Mutating a minibinder against an actinomycete ABC transporter protein

The target, an ABC transporter family protein from Actinomycetes (possibly just one domain of it): MLLLDEPATGLDLAAREQLLTTIDDLDRSHPGVASVLVTHHLEELPSSTTHALLIAGGRTVASGTATEVITTEHVSTAFEHPIEVRYDGRWSARAR

The starting binder, 90 residues long: GENMVAIAADEDGLRLYLNIPGNFDFDDEEFPDRFARTYTRVRRRLRRARDEGRLTDAVLQAAVEEVAEELGAAAVRLFDSDGRLLAEVS

In silico complex, binder last:
Amino acid sequence: MLLLDEPATGLDLAAREQLLTTIDDLDRSHPGVASVLVTHHLEELPSSTTHALLIAGGRTVASGTATEVITTEHVSTAFEHPIEVRYDGRWSARAR
Amino acid sequence: GENMVAIAADEDGLRLYLNIPGNFDFDDEEFPDRFARTYTRVRRRLRRARDEGRLTDAVLQAAVEEVAEELGAAAVRLFDSDGRLLAEVS
Repeated sequence: MLLLDEPATGLDLAAREQLLTTIDDLDRSHPGVASVLVTHHLEELPSSTTHALLIAGGRTVASGTATEVITTEHVSTAFEHPIEVRYDGRWSARAR
Repeated sequence: GENMVAIAADEDGLRLYLNIPGNFDFDDEEFPDRFARTYTRVRRRLRRARDEGRLTDAVLQAAVEEVAEELGAAAVRLFDSDGRLLAEVS
């Protein structure tokens, strides 16, 4: 069993899409409740995401609406590395 | 409903999916910190069990149950890096 995140690849892309499909099914199974997805890949963020919590080192770096939290500044701080964050209908990140 | 993403920057991160009854109280100043503490404690315990060769189904099940209890979740699911379900409680 692997708990570590792996670099995105073609095989990882298929597994990511299967996870998103599973999450959509789970959301439909529990209407009227709030959901939390914990991930360390911005590419796994559903487009329906309304709020975000950014965690590093056992602490909250930022919390609030997704647009307030998921920024180049906050993500770079949490990951301790320059990371450019983009949103073009889906969230993505690229190390600089 | 309200959909939150918790982005965990630490290596050896967990992939979790939770359902919490009712609405999130995003004005609850304690929830982000409780989430971070619970997540980090469980992550560290699972990493230790893996490193010691003791990451069993029972250990995984206990972890999802702790997350559910500490965060008041109606369901918790833990996934591996391939998106396969490792453990759940609901």

The site is built around two target strands, Ala34 to Thr39 and His51 to Ala56. The binder's first strand lies between them and hydrogen-bonds to both backbones. Its second strand also pairs with target Ala34 to Val38, and its first helix rests against target Val38, Leu53 and Ile55.

Nothing here has been assayed, so all structures and changes in binding are a model's predictions. Each variant is made from, and compared with, the best design so far, which I'll call the template. Mutations are always in the binder.

In the event of Arg15→Gln, Asn19→Ser, Phe26→Gln and Pro32→Leu together, affinity will probably decrease. Arg15's salt bridge to target Glu44 becomes a neutral hydrogen bond, and Ser19 only grazes target Val33, where asparagine packed. Gln26 adds a hydrogen bond to target His51, while Leu32 trades target Thr60 and Ser63 for Leu53. Losing the charge pair may matter, but the four effects can't be separated. The starting design remains the template.

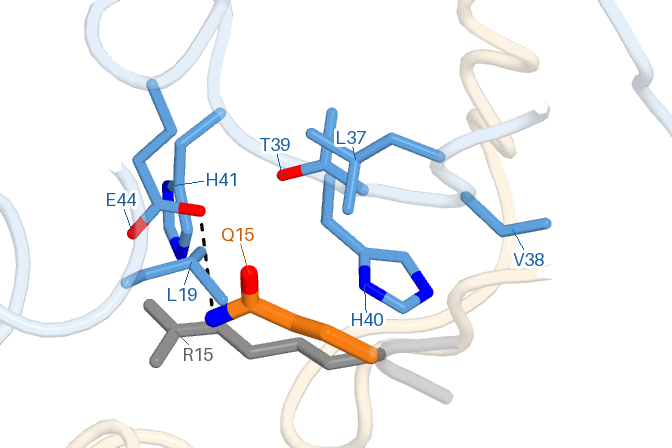
Arg15→Gln near target Glu44, with the old side chain gray, the new one orange and target residues blue. The close-ups each come from a single predicted structure, whose polar contacts are dashed; the text counts only contacts that most of the models share.

Ala9→Phe is predicted to leave binding about the same. Alanine, just past the first strand, already touches target Ala56, Ala78 and Phe79. The ring adds target Leu54 and Val75, but binder Ile7 loses target Phe79, so the extra bulk may mostly redistribute the packing. It isn't kept.

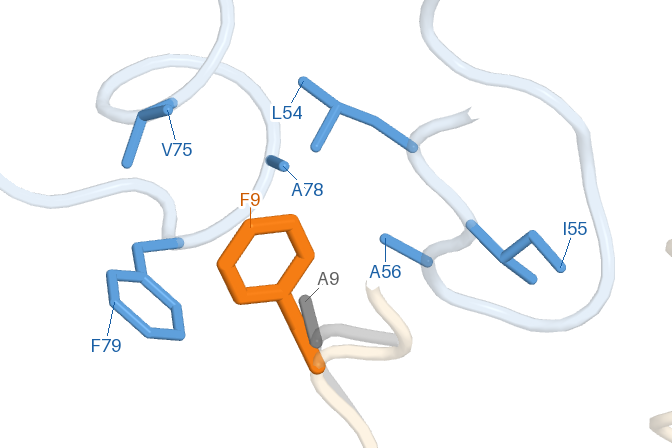
Ala9→Phe among target Leu54, Ala56, Val75, Ala78 and Phe79.

For the Asn3→Asp variant, the predicted strength of binding holds, and the template stands. Aspartate is much the same shape as asparagine and keeps the hydrogen bonds to target Ser35, Ser48, Thr50 and His51. It drops the one to the Ser48 backbone, apparently at little cost.

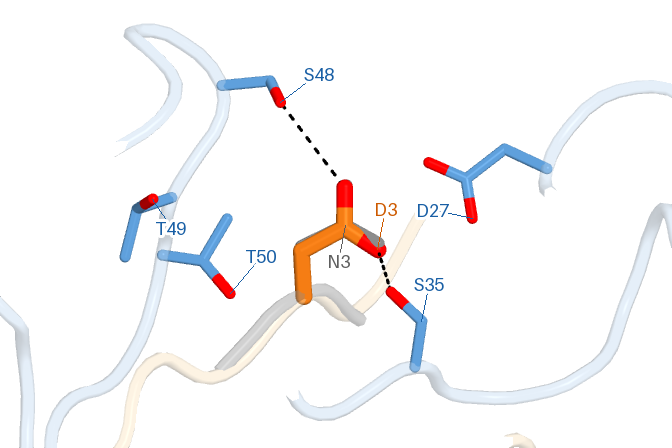
Asn3→Asp beside target Ser35, Ser48 and Thr50.

With Ala9→Ile, affinity will probably stay put, so alanine remains. Isoleucine picks up target Leu54 and gives up Ala56, and binder Ile7 again loses target Phe79. This spot seems to accept larger hydrophobic residues without rewarding them.

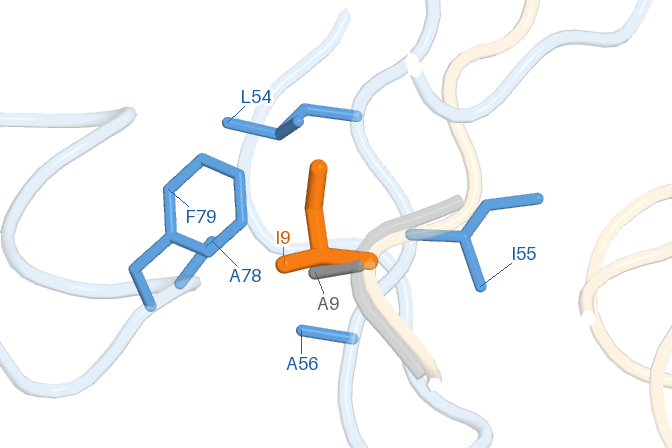
Ala9→Ile with target Leu54, Ala56, Ala78 and Phe79.

Ile7→Met has little effect on computed binding and isn't carried forward. Isoleucine points from the first strand into a hydrophobic cluster of target Leu42, Leu45, Leu54, Ile70 and Phe79. The more flexible methionine keeps Leu42 and Leu54 and swaps the rest for His40 and His41. Its own backbone pairing survives, which may explain the tolerance.

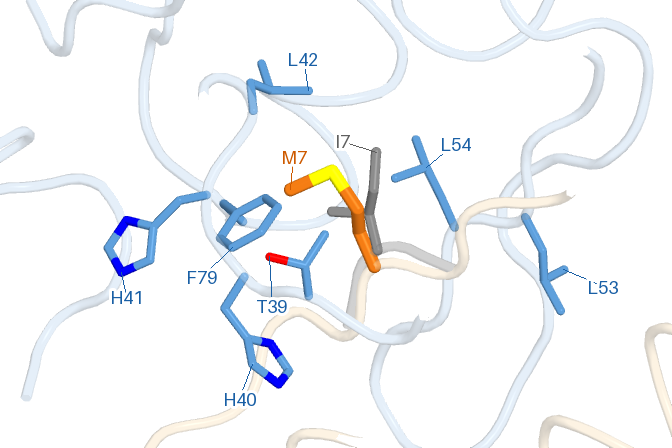
Ile7→Met near target His40, His41, Leu42 and Leu54.

For the Phe26→Leu variant, modelled binding is about as strong as before. The ring in this binder loop leans on target His51, whereas leucine finds no lasting partner. That contact looks dispensable, though the template keeps it.

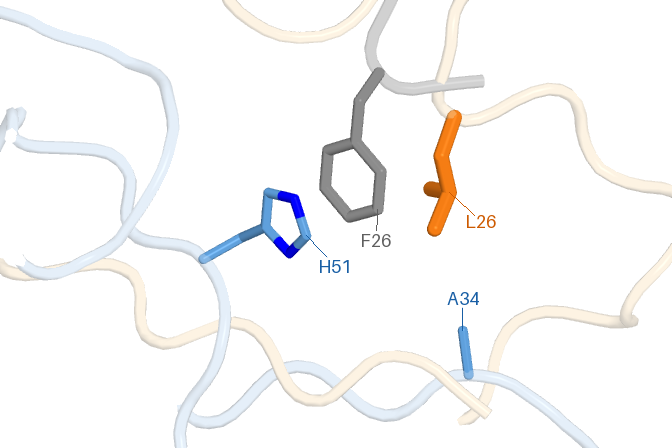
Phe26→Leu with target Ala34 and His51.

Given Asn3→Val, Met4→Gln, Ala8→Val and Asp33→Pro, affinity is expected to fall sharply. Val3 can't make asparagine's side-chain hydrogen bonds to target Ser35 and Ser48. Polar Gln4 keeps target His51 but loses methionine's packing on Val36, Ala52 and Leu53. Val8 adds target Ile55, and Pro33 gives up the hydrogen bond to target Thr60. The binder also shifts, separating its Arg15 from target Glu44 and its Leu16 from target Val38. I suspect the first-strand changes, but none is isolated, and all four mutations are dropped.

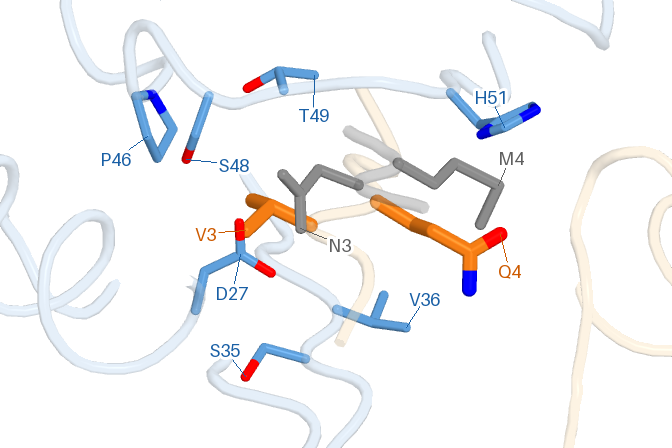
Asn3→Val and Met4→Gln near target Ser35, Val36, Ser48 and His51.

Ala8→Pro is predicted to improve binding, and this becomes the template. Alanine, at the end of the first strand, makes a backbone hydrogen bond with target Thr39. Proline, which has no amide hydrogen, loses that bond and packs against target Val38 instead. Its ring may also hold the end of the strand in a useful shape, since the contacts alone don't clearly explain the gain.

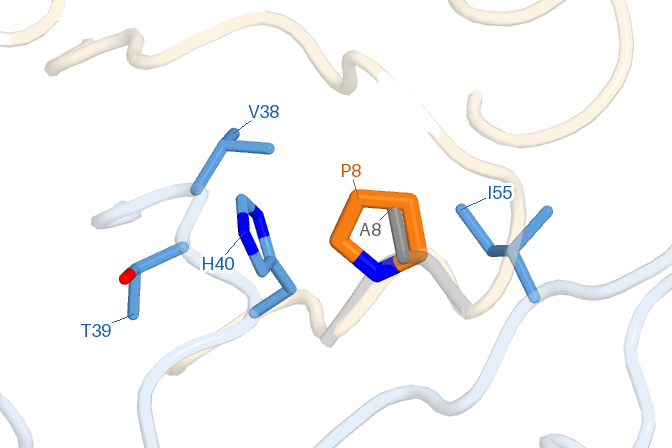
Ala8→Pro beside target Val38, Thr39, His40 and Ile55.

For the Glu11→Gln variant, predicted binding strength persists, and so does the template. Neither side chain at this loop position has a stable target contact, so the charge seems to matter little.

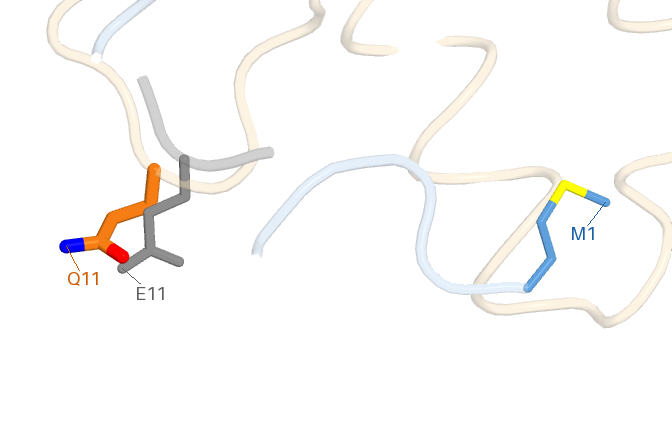
Glu11→Gln, shown with target Met1.

In the event of Arg77→Gln, affinity will probably stay where it is. Both residues pack from the binder's third strand onto target Leu26, presumably through their methylene groups, so the positive charge looks unnecessary. The mutation isn't adopted.

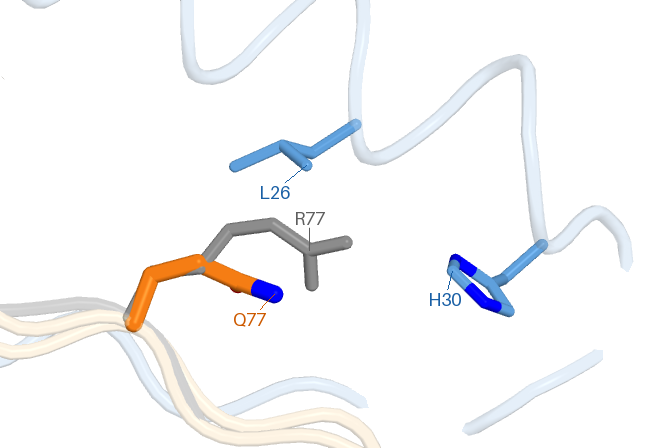
Arg77→Gln next to target Leu26 and His30.

Phe26→His makes no real difference to modelled binding and is left behind. The imidazole sits on target His51 as the phenyl ring did. Together with the leucine result, that suggests a permissive position.

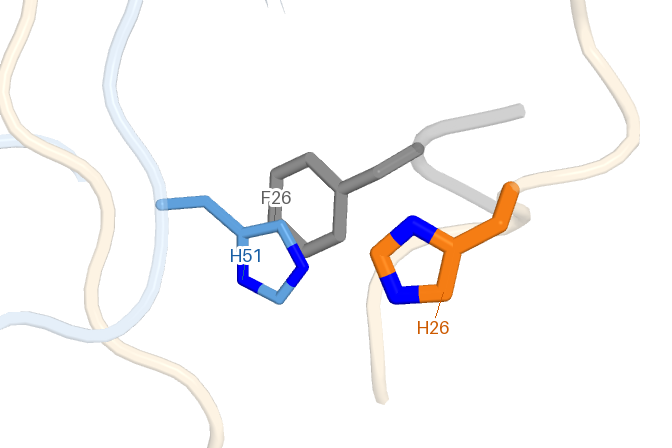
Phe26→His with target His51.

For the variant combining Pro8→Ala, Asn19→Gln, Ile20→Leu and Arg77→Tyr, computed binding is roughly unchanged. Ala8 regains its bond to target Thr39 and adds one to His40. The longer Gln19 reaches the backbone of target Leu26, Leu20 adds packing on target Ala34, and Tyr77 takes over arginine's contact with Leu26. These additions may offset the loss of proline, but the Pro8 template stays.

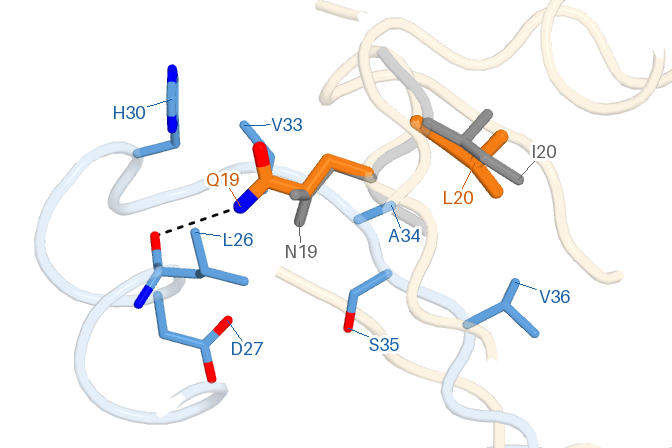
Asn19→Gln and Ile20→Leu near target Leu26, His30, Val33 and Ala34.

With Glu2→Asp, Ile20→Lys, Phe26→Val and Gly83→Ala, affinity is likely to hold steady. Asp2 and Lys20 keep their backbone bonds to target Ser35 and Ala34 respectively, bonds that don't require a particular side chain. Val26 loses target His51 while Asp2 picks it up, and Ala83's methyl group meets target Ala15, Gln18 and Leu19. None of this is carried forward.

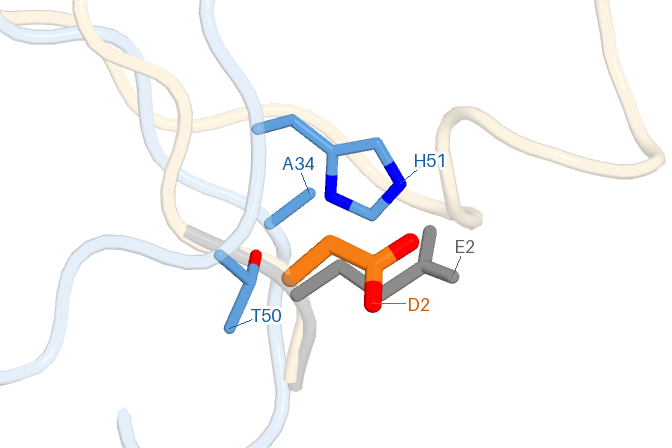
Glu2→Asp beside target Ala34, Thr50 and His51.

Ala36→Leu leaves predicted binding much as it was, and the template is retained. This residue on the binder's first helix faces target Ile55 and Arg59, and leucine extends the contact to Gly58. Meanwhile binder Pro32 and Asp33 lose their hydrogen bonds to target Thr60, which may cancel any benefit.

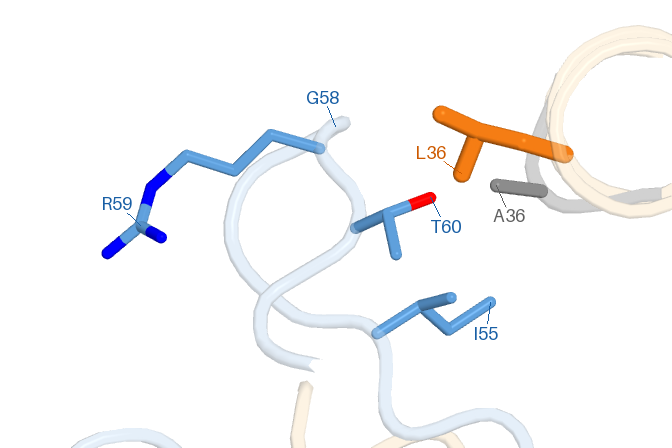
Ala36→Leu against target Ile55, Gly58, Arg59 and Thr60.

For the Tyr17→Lys variant, the predicted strength of binding shrinks greatly, so it is discarded. Tyrosine, on the second strand, packs against target Ile23, Leu26, Ser35 and Leu37 and hydrogen-bonds to Asp27. You might expect lysine to pair with that aspartate, but it makes no persistent contact at all. The site apparently needs the ring's broad nonpolar surface, which a flexible charged chain can't replace.

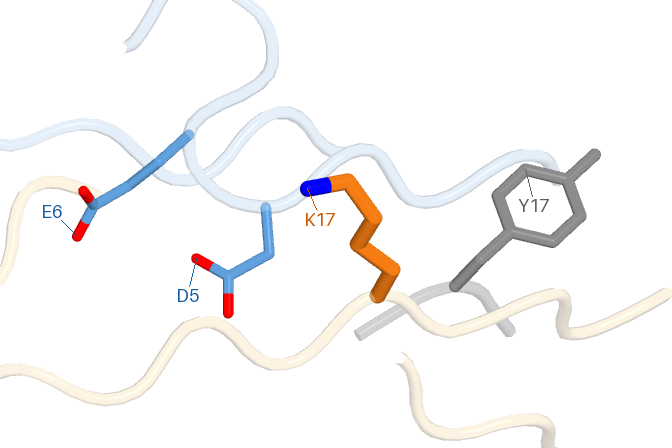
Tyr17→Lys with target Asp5 and Glu6, the old binder laid onto the new pose.

In the event of Ala6→Gln, Glu11→Gln, Arg15→Ala and Leu18→Tyr, affinity will probably drop steeply. The binder docks differently: Gln6 loses alanine's backbone pairing with target Leu37 and Thr39, and Ala15 can't form the salt bridge to target Glu44. Tyr18 pairs with target His51 where leucine paired with Val36, suggesting that the strands have changed partners. Glu11→Gln was neutral alone, so suspicion falls on the other three. The template is unchanged.

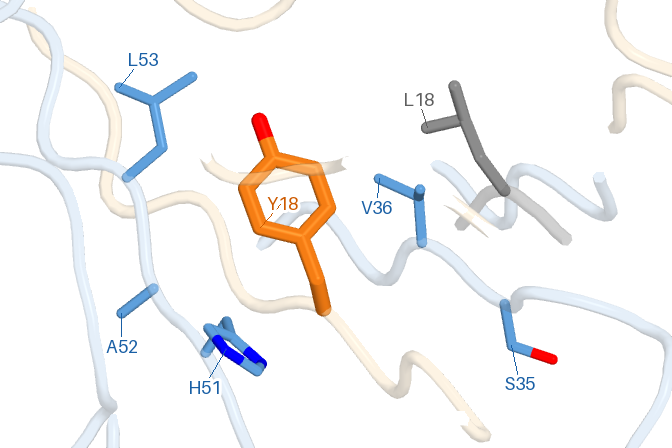
Leu18→Tyr near target Val36, His51, Ala52 and Leu53, the old binder laid onto the new pose.

Asp10→Glu, Glu11→Ser, Asn19→Gln and Ala36→Val together are predicted to improve binding, and all four are kept. Glu10 preserves the hydrogen bond to the backbone of target Gly57. Ser11 settles against target His40, which also gains hydrogen bonds to the backbone of binder Pro8 and Ala9. Gln19 trades packing on target His30 and Val33 for a bond to the Leu26 backbone. Val36 adds target Leu53 and Gly58, although the helix loses its bonds to target Thr60, as it did with leucine. A closer fit of loop and helix is plausible, but no single mutation can take the credit.

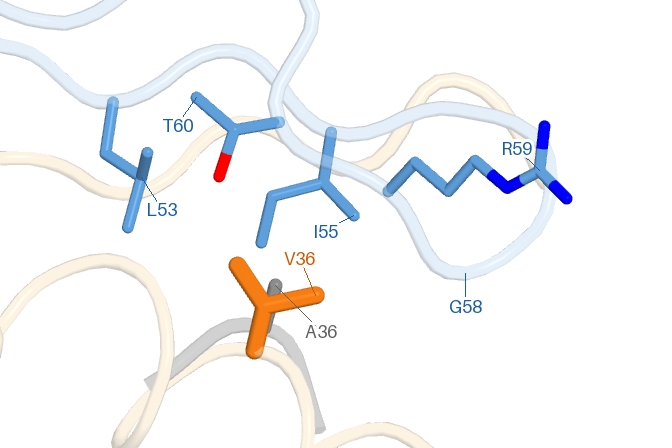
Ala36→Val among target Leu53, Ile55, Gly58, Arg59 and Thr60.

That gives the best design overall, carrying Ala8→Pro, Asp10→Glu, Glu11→Ser, Asn19→Gln and Ala36→Val. Its interface is modelled with confidence, and it is predicted to bind far better than the starting design.

The final sequence: GENMVAIPAESDGLRLYLQIPGNFDFDDEEFPDRFVRTYTRVRRRLRRARDEGRLTDAVLQAAVEEVAEELGAAAVRLFDSDGRLLAEVS

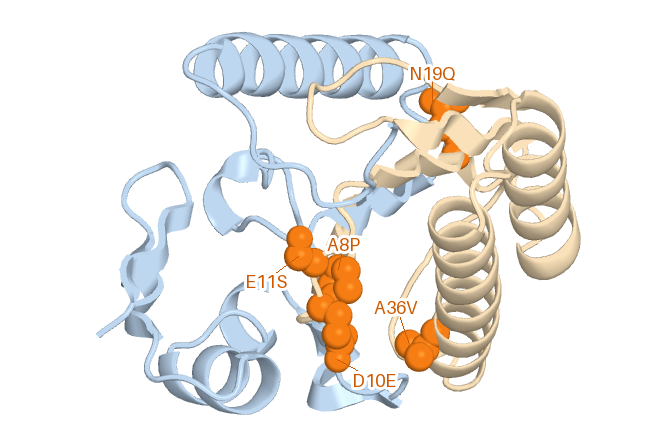
The final complex, with the target pale blue, the binder pale orange and the side chains that differ from the start as orange spheres.

For this target, the predictions favor a binder strand paired with both target strands. In the best design that strand has polar Asn3 at target Ser35, hydrophobic Met4 and Ile7 in nonpolar patches, small Ala6 beside target Val38, and proline at position 8. On the second strand, the clearest preference is for Tyr17, covering target Ile23, Leu26 and Leu37 and bonding to Asp27. Arg15 opposite target Glu44 and Leu18 on target Val36 also look worth keeping, though neither was mutated alone. Ser11 at target His40 and Val36 on target Leu53 and Ile55 are favored as part of a set, along with Glu10 and Gln19.

Binder positions 9, 26 and 77 tolerate substitution, but extra bulk at 9 brings no predicted gain. The things to avoid are lysine in place of Tyr17 and combinations that put glutamine at binder position 4 or 6 and disturb how the strands sit.